# Fitting a nanobody to the helices of an Hpt domain

A glutamate sits on a helix of an Hpt domain-containing protein from the Terrabacteria group, its negative charge flanked by valines and a tyrosine. This mixed surface was the site for a nanobody, which was edited in successive trials, each compared with the best version so far, the working design. Structures, and any gain, loss or preservation of binding, were computed rather than measured.

Target sequence: MIVLDELKVVDVSFALDLIGGNDQIYHKVVAVFLENQSHLIEEIEKKLEEDMDEVRILVHTCKGISKNLGSVQLYEVSRLFEDAIIKRNHDLISRYFKQFSSIFSQVLKELKIIQMQNN

Starting nanobody: QVQLVESGGALVQPGGSLRLSCAASGFTVSRYVARWYRQAPGKEREWVAGMIGGVGLTSYEDSVKGRFTISRDDARNTVYLQMNSLKPEDTAVYYCNVLASRDYWGQGTQVTVSS

A model of the two together, with the target as the first chain:
Amino acid sequence: MIVLDELKVVDVSFALDLIGGNDQIYHKVVAVFLENQSHLIEEIEKKLEEDMDEVRILVHTCKGISKNLGSVQLYEVSRLFEDAIIKRNHDLISRYFKQFSSIFSQVLKELKIIQMQNN
Amino acid sequence: QVQLVESGGALVQPGGSLRLSCAASGFTVSRYVARWYRQAPGKEREWVAGMIGGVGLTSYEDSVKGRFTISRDDARNTVYLQMNSLKPEDTAVYYCNVLASRDYWGQGTQVTVSS
Repeated sequence: MIVLDELKVVDVSFALDLIGGNDQIYHKVVAVFLENQSHLIEEIEKKLEEDMDEVRILVHTCKGISKNLGSVQLYEVSRLFEDAIIKRNHDLISRYFKQFSSIFSQVLKELKIIQMQNN
Repeated sequence: QVQLVESGGALVQPGGSLRLSCAASGFTVSRYVARWYRQAPGKEREWVAGMIGGVGLTSYEDSVKGRFTISRDDARNTVYLQMNSLKPEDTAVYYCNVLASRDYWGQGTQVTVSS
């Protein structure tokens, strides 16, 4: 059995406070995110060399969802990454993409745990 | 009730050091994102440093990198900003911020770097 308070980057109580306590809405947000965003790192990797404006949009969208998932960590790393892209600072883009990827992967892992415990 | 209280701001000479503290109550800082901002006279508030809780990642604005260090004492629920090699352009009101369900802000502490 997995205890939700052992999660590192997703806080379910935080997310529920944000959306007024509705478990059903929260789990719907989680399910939609897992369905639509699981390939985001791969998509960004393809576009980093060719379409930095598209990468910015993808990261901005992830930032916009992050608090509703309960991940202020994903929100903050998305903000840093987007800012690096806006500035066209290639060293920061490379550094924050690595950090973004690490946190994003952990968020996916934790959201899958949350989804399993909903059953 | 969430509360952030900054302390440690002072007048120092160029090249000096200060340590700012941000004592938090009403929530556990280590689970969230702690940030320092500053606002110089006539300028907009700018991000200075951040620490992403849960994963322990730190980040810094370019002009302070290598001089400033953000840290945290979990037992005291307190965030610090160690500021070394201070310059006149570091003169500002420094604000503690915690990104949680909403942004929480302290009242600010004045740092003045002058001869």

Residues are numbered sequentially along each chain, not by an antibody scheme. In the starting model, the target's Glu76 formed a salt bridge with nanobody Arg35, and the target's Gln73 made hydrogen bonds to the backbone of nanobody Arg31 and Gly53. All three binding loops, CDR1 to CDR3, touched the target.

## Trial 1: G53L

A quick pass on G53L predicted a large loss of binding. Gly53, in CDR2, had hydrogen-bonded through its backbone to the target's Gln73. With leucine there, the complex could not be modelled with confidence. Glycine allows close approaches and backbone angles that other residues resist, so a side chain may have disturbed the shape that this bond required.

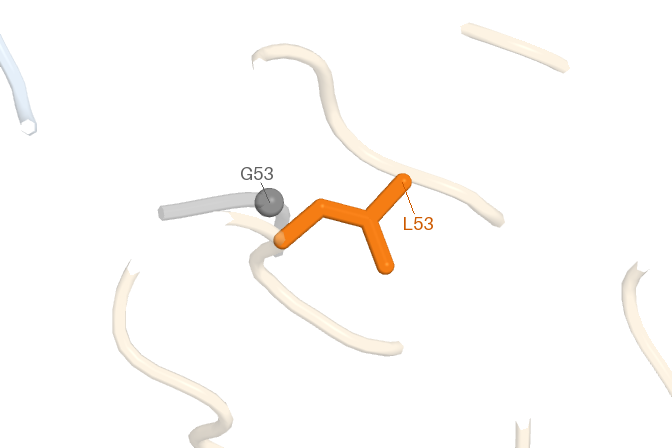
Close-up of G53L, with the old side chain gray and the new one orange; target residues are blue in these views, though none is near enough to be drawn here. Each close-up shows one of several predicted models, with close polar atoms joined by dashes; only those that persist from model to model count as bonds in the text.

## Trial 2: G54L

The G54L variant was predicted to bind the target far worse. Gly54, the next residue in CDR2, had only grazed the target's Lys8, and the leucine variant found no dependable placement. So faint a contact hardly explained the loss. More plausibly, the loop relied on glycine's small size or flexibility.

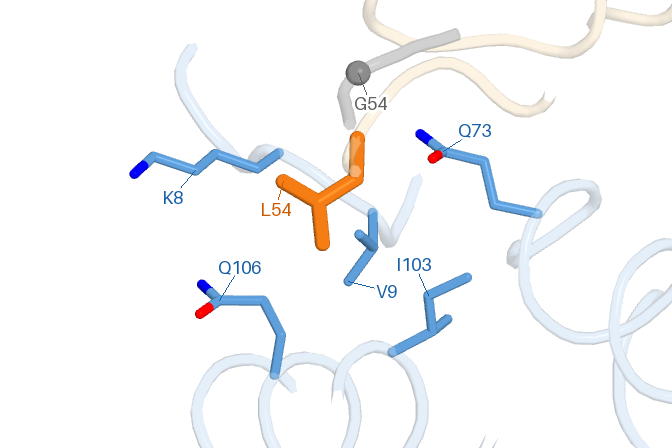
G54L beside target residues Lys8, Val9, Gln73, Ile103 and Gln106.

## Trial 3: R35P/L57Q/L99R

What R35P/L57Q/L99R produced was much weaker predicted binding. On the nanobody, Arg35 had paired with the target's Glu76, Leu57 had rested against Gln99, and Leu99 had lain on Val72 and Tyr75. The variant's position on the target was uncertain. It had given up a salt bridge, gained a proline that might distort the fold, and traded both leucines for polar residues, so no single change could be blamed.

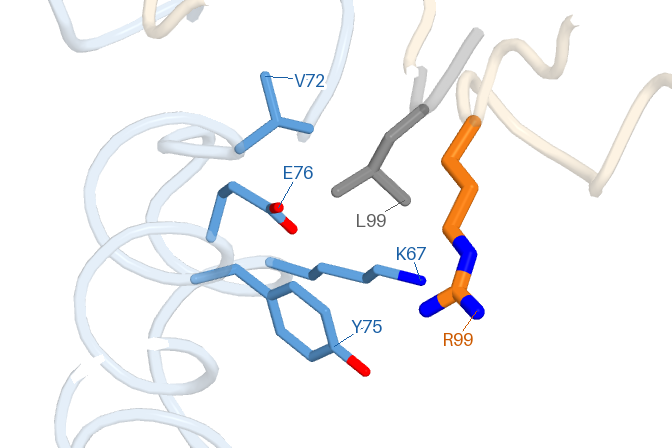
L99R laid onto the earlier design's pose, with target Lys67, Val72, Tyr75 and Glu76.

## Trial 4: R31L/G54L/S101Y

At a quick pass, R31L/G54L/S101Y seemed to hurt predicted binding badly. Arg31 in CDR1 had bonded through its backbone to the target's Gln73, Gly54 had brushed Lys8, and Ser101 in CDR3 had sat against Phe14. No reliable complex emerged. Because G54L alone had already caused a large loss, this trial said little about the other changes.

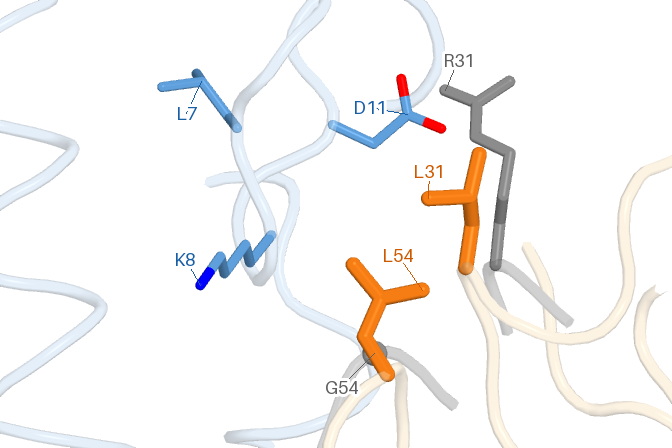
R31L and G54L near target Leu7, Lys8 and Asp11.

## Trial 5: L99A

The L99A variant bound far worse in the prediction. Leu99, in CDR3, had covered the target's Val72 and Tyr75, whereas the alanine variant could not be placed convincingly. Alanine is nonpolar but much shorter, which suggested that this patch needed a side chain with enough reach to fill it.

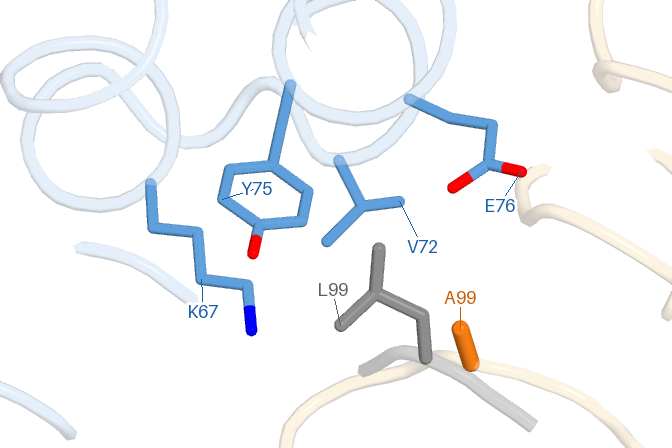
L99A with target Lys67, Val72, Tyr75 and Glu76.

## Trial 6: L99S

L99S produced much weaker modelled binding, again without a trustworthy arrangement of the partners. Serine is both short and polar. It probably could not replace leucine's hydrocarbon against the target's Val72 and Tyr75, and its hydroxyl would be costly to bury without a partner.

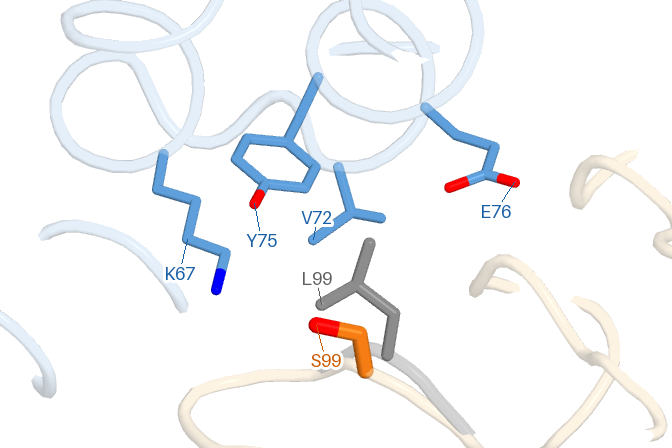
L99S superimposed on the earlier design's pose, among target Lys67, Val72, Tyr75 and Glu76.

## Trial 7: L99K

A first look at L99K predicted a steep drop in binding, and left the docking unresolved. Lysine had the length to reach the target's Val72 and Tyr75, but it was unbranched and carried a positive charge toward the target's Lys67. Together, the substitutions at nanobody position 99 implied a need for both bulk and nonpolar character. The starting sequence remained the working design.

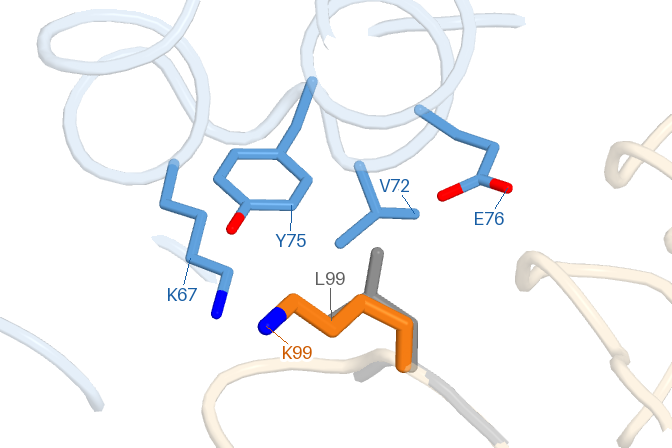
L99K set onto the earlier design's pose, beside target Lys67, Val72, Tyr75 and Glu76.

## Trial 8: Y32V/G54W/A100V

The Y32V/G54W/A100V variant was expected to bind far worse. All three original residues had been marginal contacts: nanobody Tyr32 with the target's Asp11 and Val72, Gly54 with Lys8, and Ala100 with Phe14 and Val72. The variant had no credible bound position. Tryptophan in place of Gly54 was a reasonable suspect after the leucine result, but its effect was not isolated.

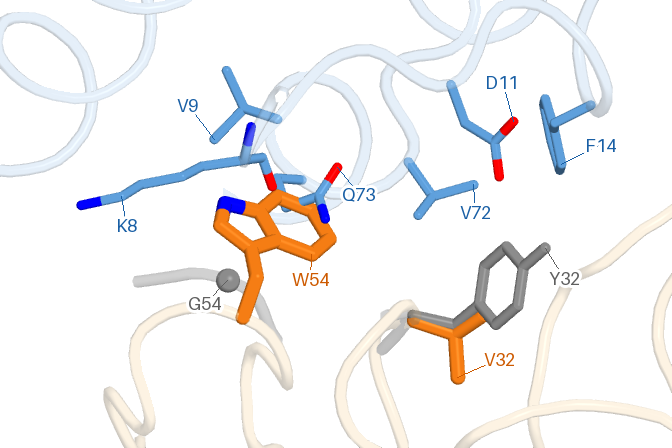
G54W and Y32V laid onto the earlier design's pose, with target Lys8, Val9, Asp11, Phe14, Val72 and Gln73.

## Trial 9: S59W

What S59W gave was far weaker computed binding. Ser59, in CDR2, had nestled against the target's Leu80, which nanobody Trp47 also touched. With a second tryptophan there, the complex became uncertain. An indole ring can suit a leucine well, but this spot may have lacked the room.

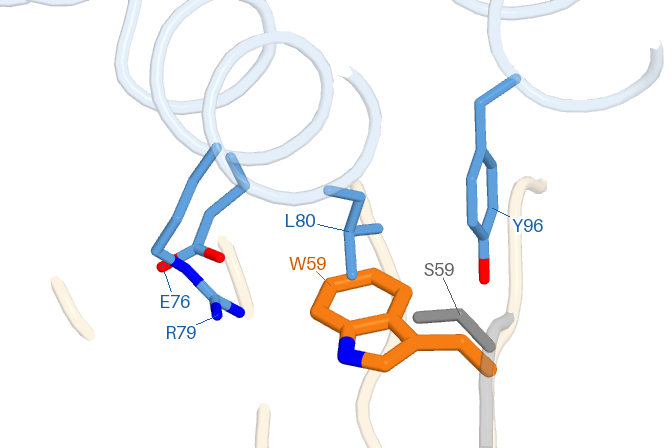
S59W near target Glu76, Arg79, Leu80 and Tyr96.

## Trial 10: G54D

On a quick pass, G54D seemed to hurt predicted binding, though less than the earlier changes. Aspartate might have paired with the target's Lys8, which Gly54 had grazed, but it made no lasting target contact. Nearby, nanobody Ile52 lost its hold on the target's Ile103. Every replacement for Gly54 had now fared worse, alone or in company, consistent with a loop that preferred no side chain there.

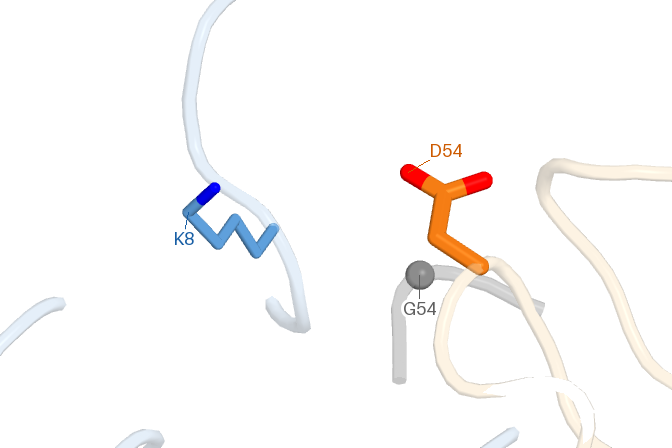
G54D and the target's Lys8.

## Trial 11: G56D/A100K/S101Y

The G56D/A100K/S101Y variant was predicted to bind the target better. Asp56 in CDR2, like the glycine before it, had no persistent target contact. In CDR3, Lys100 kept a light touch on the target's Val72 but not on Phe14, while Tyr101 lay against Phe14 as serine had. Elsewhere, nanobody Asp62 gained a hydrogen bond to the target's Asn89, and Ile52 let go of Ile103.

Tyrosine offers a phenylalanine more surface than serine does, which could explain the gain, although the credit belonged to the set. All three changes entered the working design.

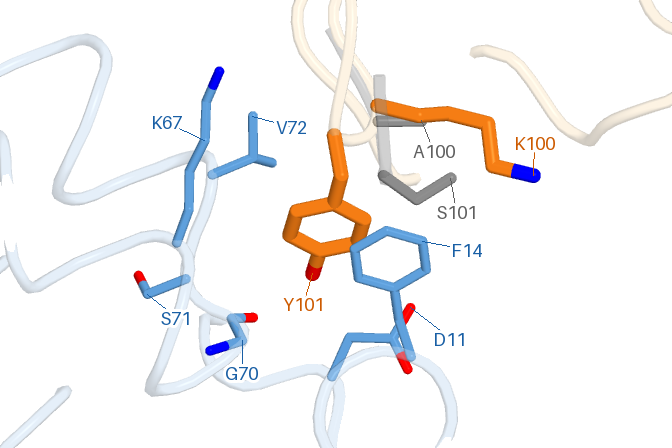
S101Y and A100K with target Asp11, Phe14, Lys67, Gly70, Ser71 and Val72.

## Trial 12: Y32G

What Y32G produced was tighter predicted binding. Tyr32, in CDR1, had skimmed the target's Asp11 and Val72. Glycine kept only the faint Val72 contact, and the bond between nanobody Asp62 and the target's Asn89 disappeared. These contacts did not explain the improvement. Removing a large, little-used ring may have let neighbouring residues settle more comfortably. Y32G was carried into the working design.

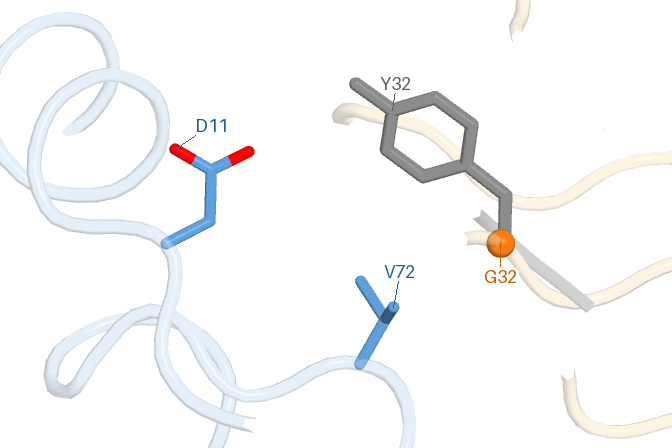
Y32G beside target Asp11 and Val72.

## Trial 13: V55P

A quick pass on V55P indicated a large fall in predicted binding. Val55, in CDR2, had leaned on the target's Ile103, and the proline variant yielded no convincing complex. Proline is similar in size to valine, but it restricts the backbone and removes its amide hydrogen. The shape of the loop may therefore have suffered.

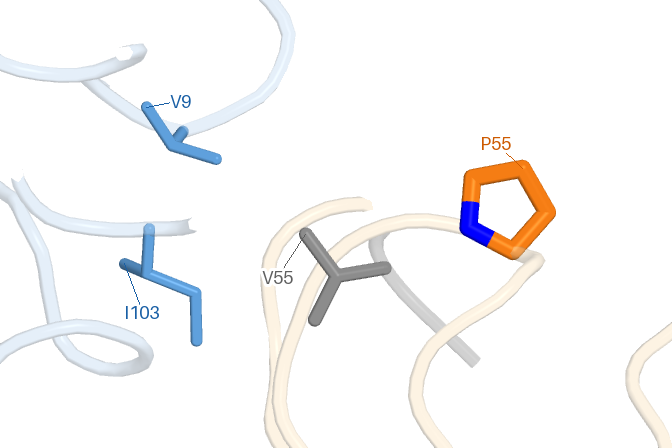
V55P with target Val9 and Ile103.

## Trial 14: V55F

The V55F variant was computed to bind far worse. Phenylalanine kept valine's contact with the target's Ile103 and reached further, to Val9 and Gln106. However, the backbone of nanobody Gly53 lost its hydrogen bond to the target's Gln73. The ring seemed to gain its wider footprint by displacing the loop, suggesting, as proline had, that CDR2 geometry mattered more than added surface.

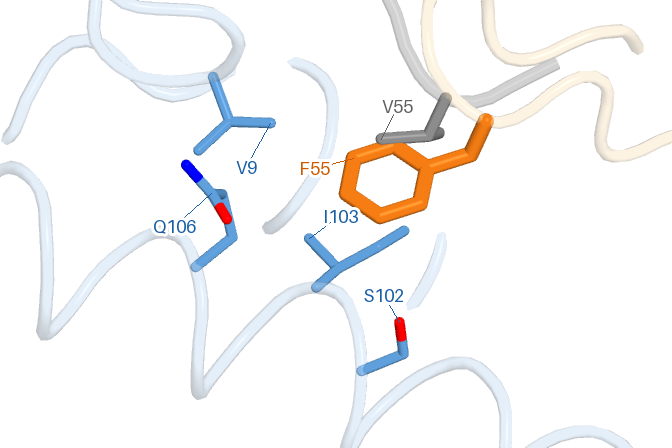
V55F among target Val9, Ser102, Ile103 and Gln106.

## Trial 15: V33L/S59R/L99A

V33L/S59R/L99A gave much weaker predicted binding. In the working design, Val33 had sat on the target's Val72 and Glu76, Ser59 now met Tyr96, and Leu99 spanned Lys67, Val72 and Tyr75. The variant could not be positioned reliably. L99A had caused a large loss by itself in the starting design and might have sufficed here, leaving the larger residues at 33 and 59 unjudged.

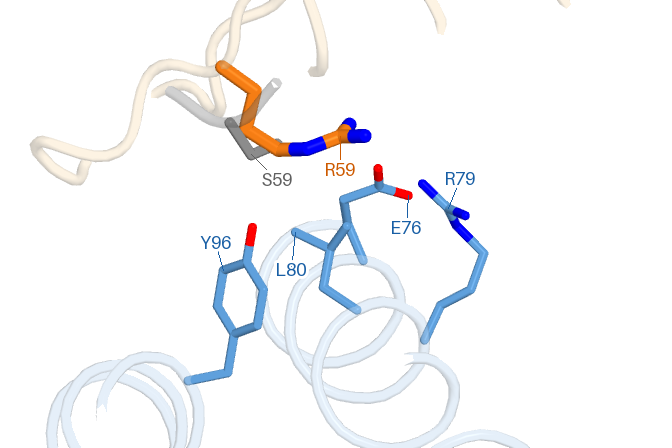
S59R near target Glu76, Arg79, Leu80 and Tyr96.

## Trial 16: G32D/I52D/L57I

A quick look at G32D/I52D/L57I predicted severe harm to binding. Nanobody Gly32 had lightly touched the target's Val72, Ile52 had fitted against Gln73, Glu76 and Val77, and Leu57 had met Gln99. The new complex was too uncertain to inspect. Asp52 would have put a negative charge beside Glu76 where hydrocarbon had been, a likely penalty that could not be separated from the other changes.

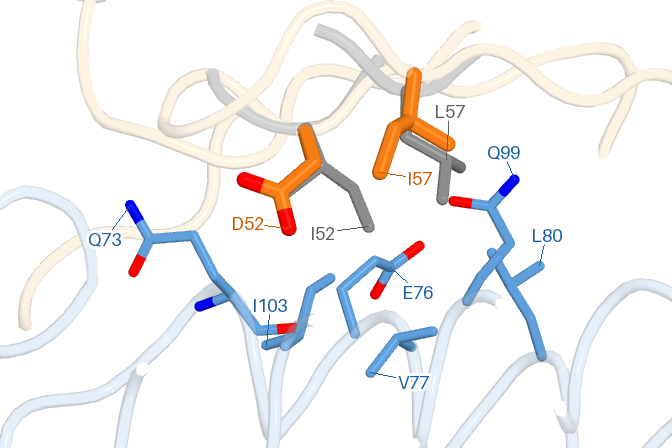
I52D and L57I laid onto the earlier design's pose, with target Gln73, Glu76, Val77, Leu80, Gln99 and Ile103.

## The final design

The best design came from trial 12 and carried Y32G/G56D/A100K/S101Y. It was predicted to bind far better than the start, with a confidently modelled interface. In that model, nanobody Tyr101 lay against the target's Phe14 and Asp17 and also hydrogen-bonded to Asp17.

Final nanobody: QVQLVESGGALVQPGGSLRLSCAASGFTVSRGVARWYRQAPGKEREWVAGMIGGVDLTSYEDSVKGRFTISRDDARNTVYLQMNSLKPEDTAVYYCNVLKYRDYWGQGTQVTVSS

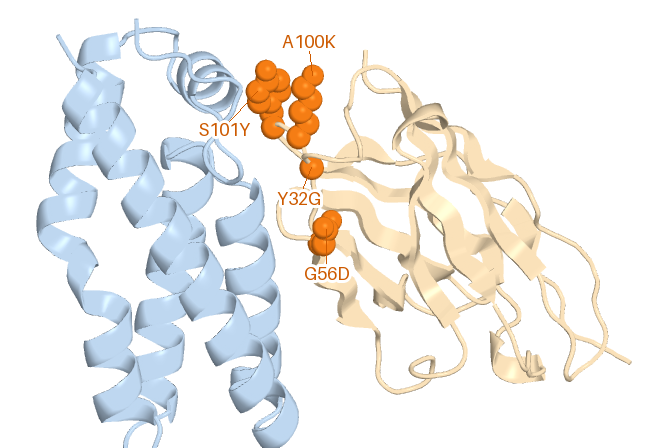
The whole final complex, with the target pale blue, the nanobody pale orange and the side chains that differ from the start as orange spheres.

## What this target wants from a binder

The predictions favored a bulky, nonpolar leucine at nanobody position 99, over the target's Val72 and Tyr75. They also favored an undisturbed CDR2, with Gly53 bonding to the target's Gln73, glycine at 54, and a compact valine at 55 against Ile103.

The best model retained nanobody Arg35 opposite the target's Glu76, the Arg31 backbone bond to Gln73, and packing by Val33, Trp47, Ile52 and Leu57, though none of these was tested alone. Glycine was preferred to tyrosine at 32. Tyr101 supplied a ring for the target's Phe14 and a hydroxyl suited to Asp17, but was favored only in combination with Asp56 and Lys100.

The predictions argued against short or charged residues at nanobody position 99, side chains at 53 or 54, proline or phenylalanine at 55, and tryptophan at 59. Above all, they disfavored filling extra space at the expense of the loop shape that met the target's Gln73.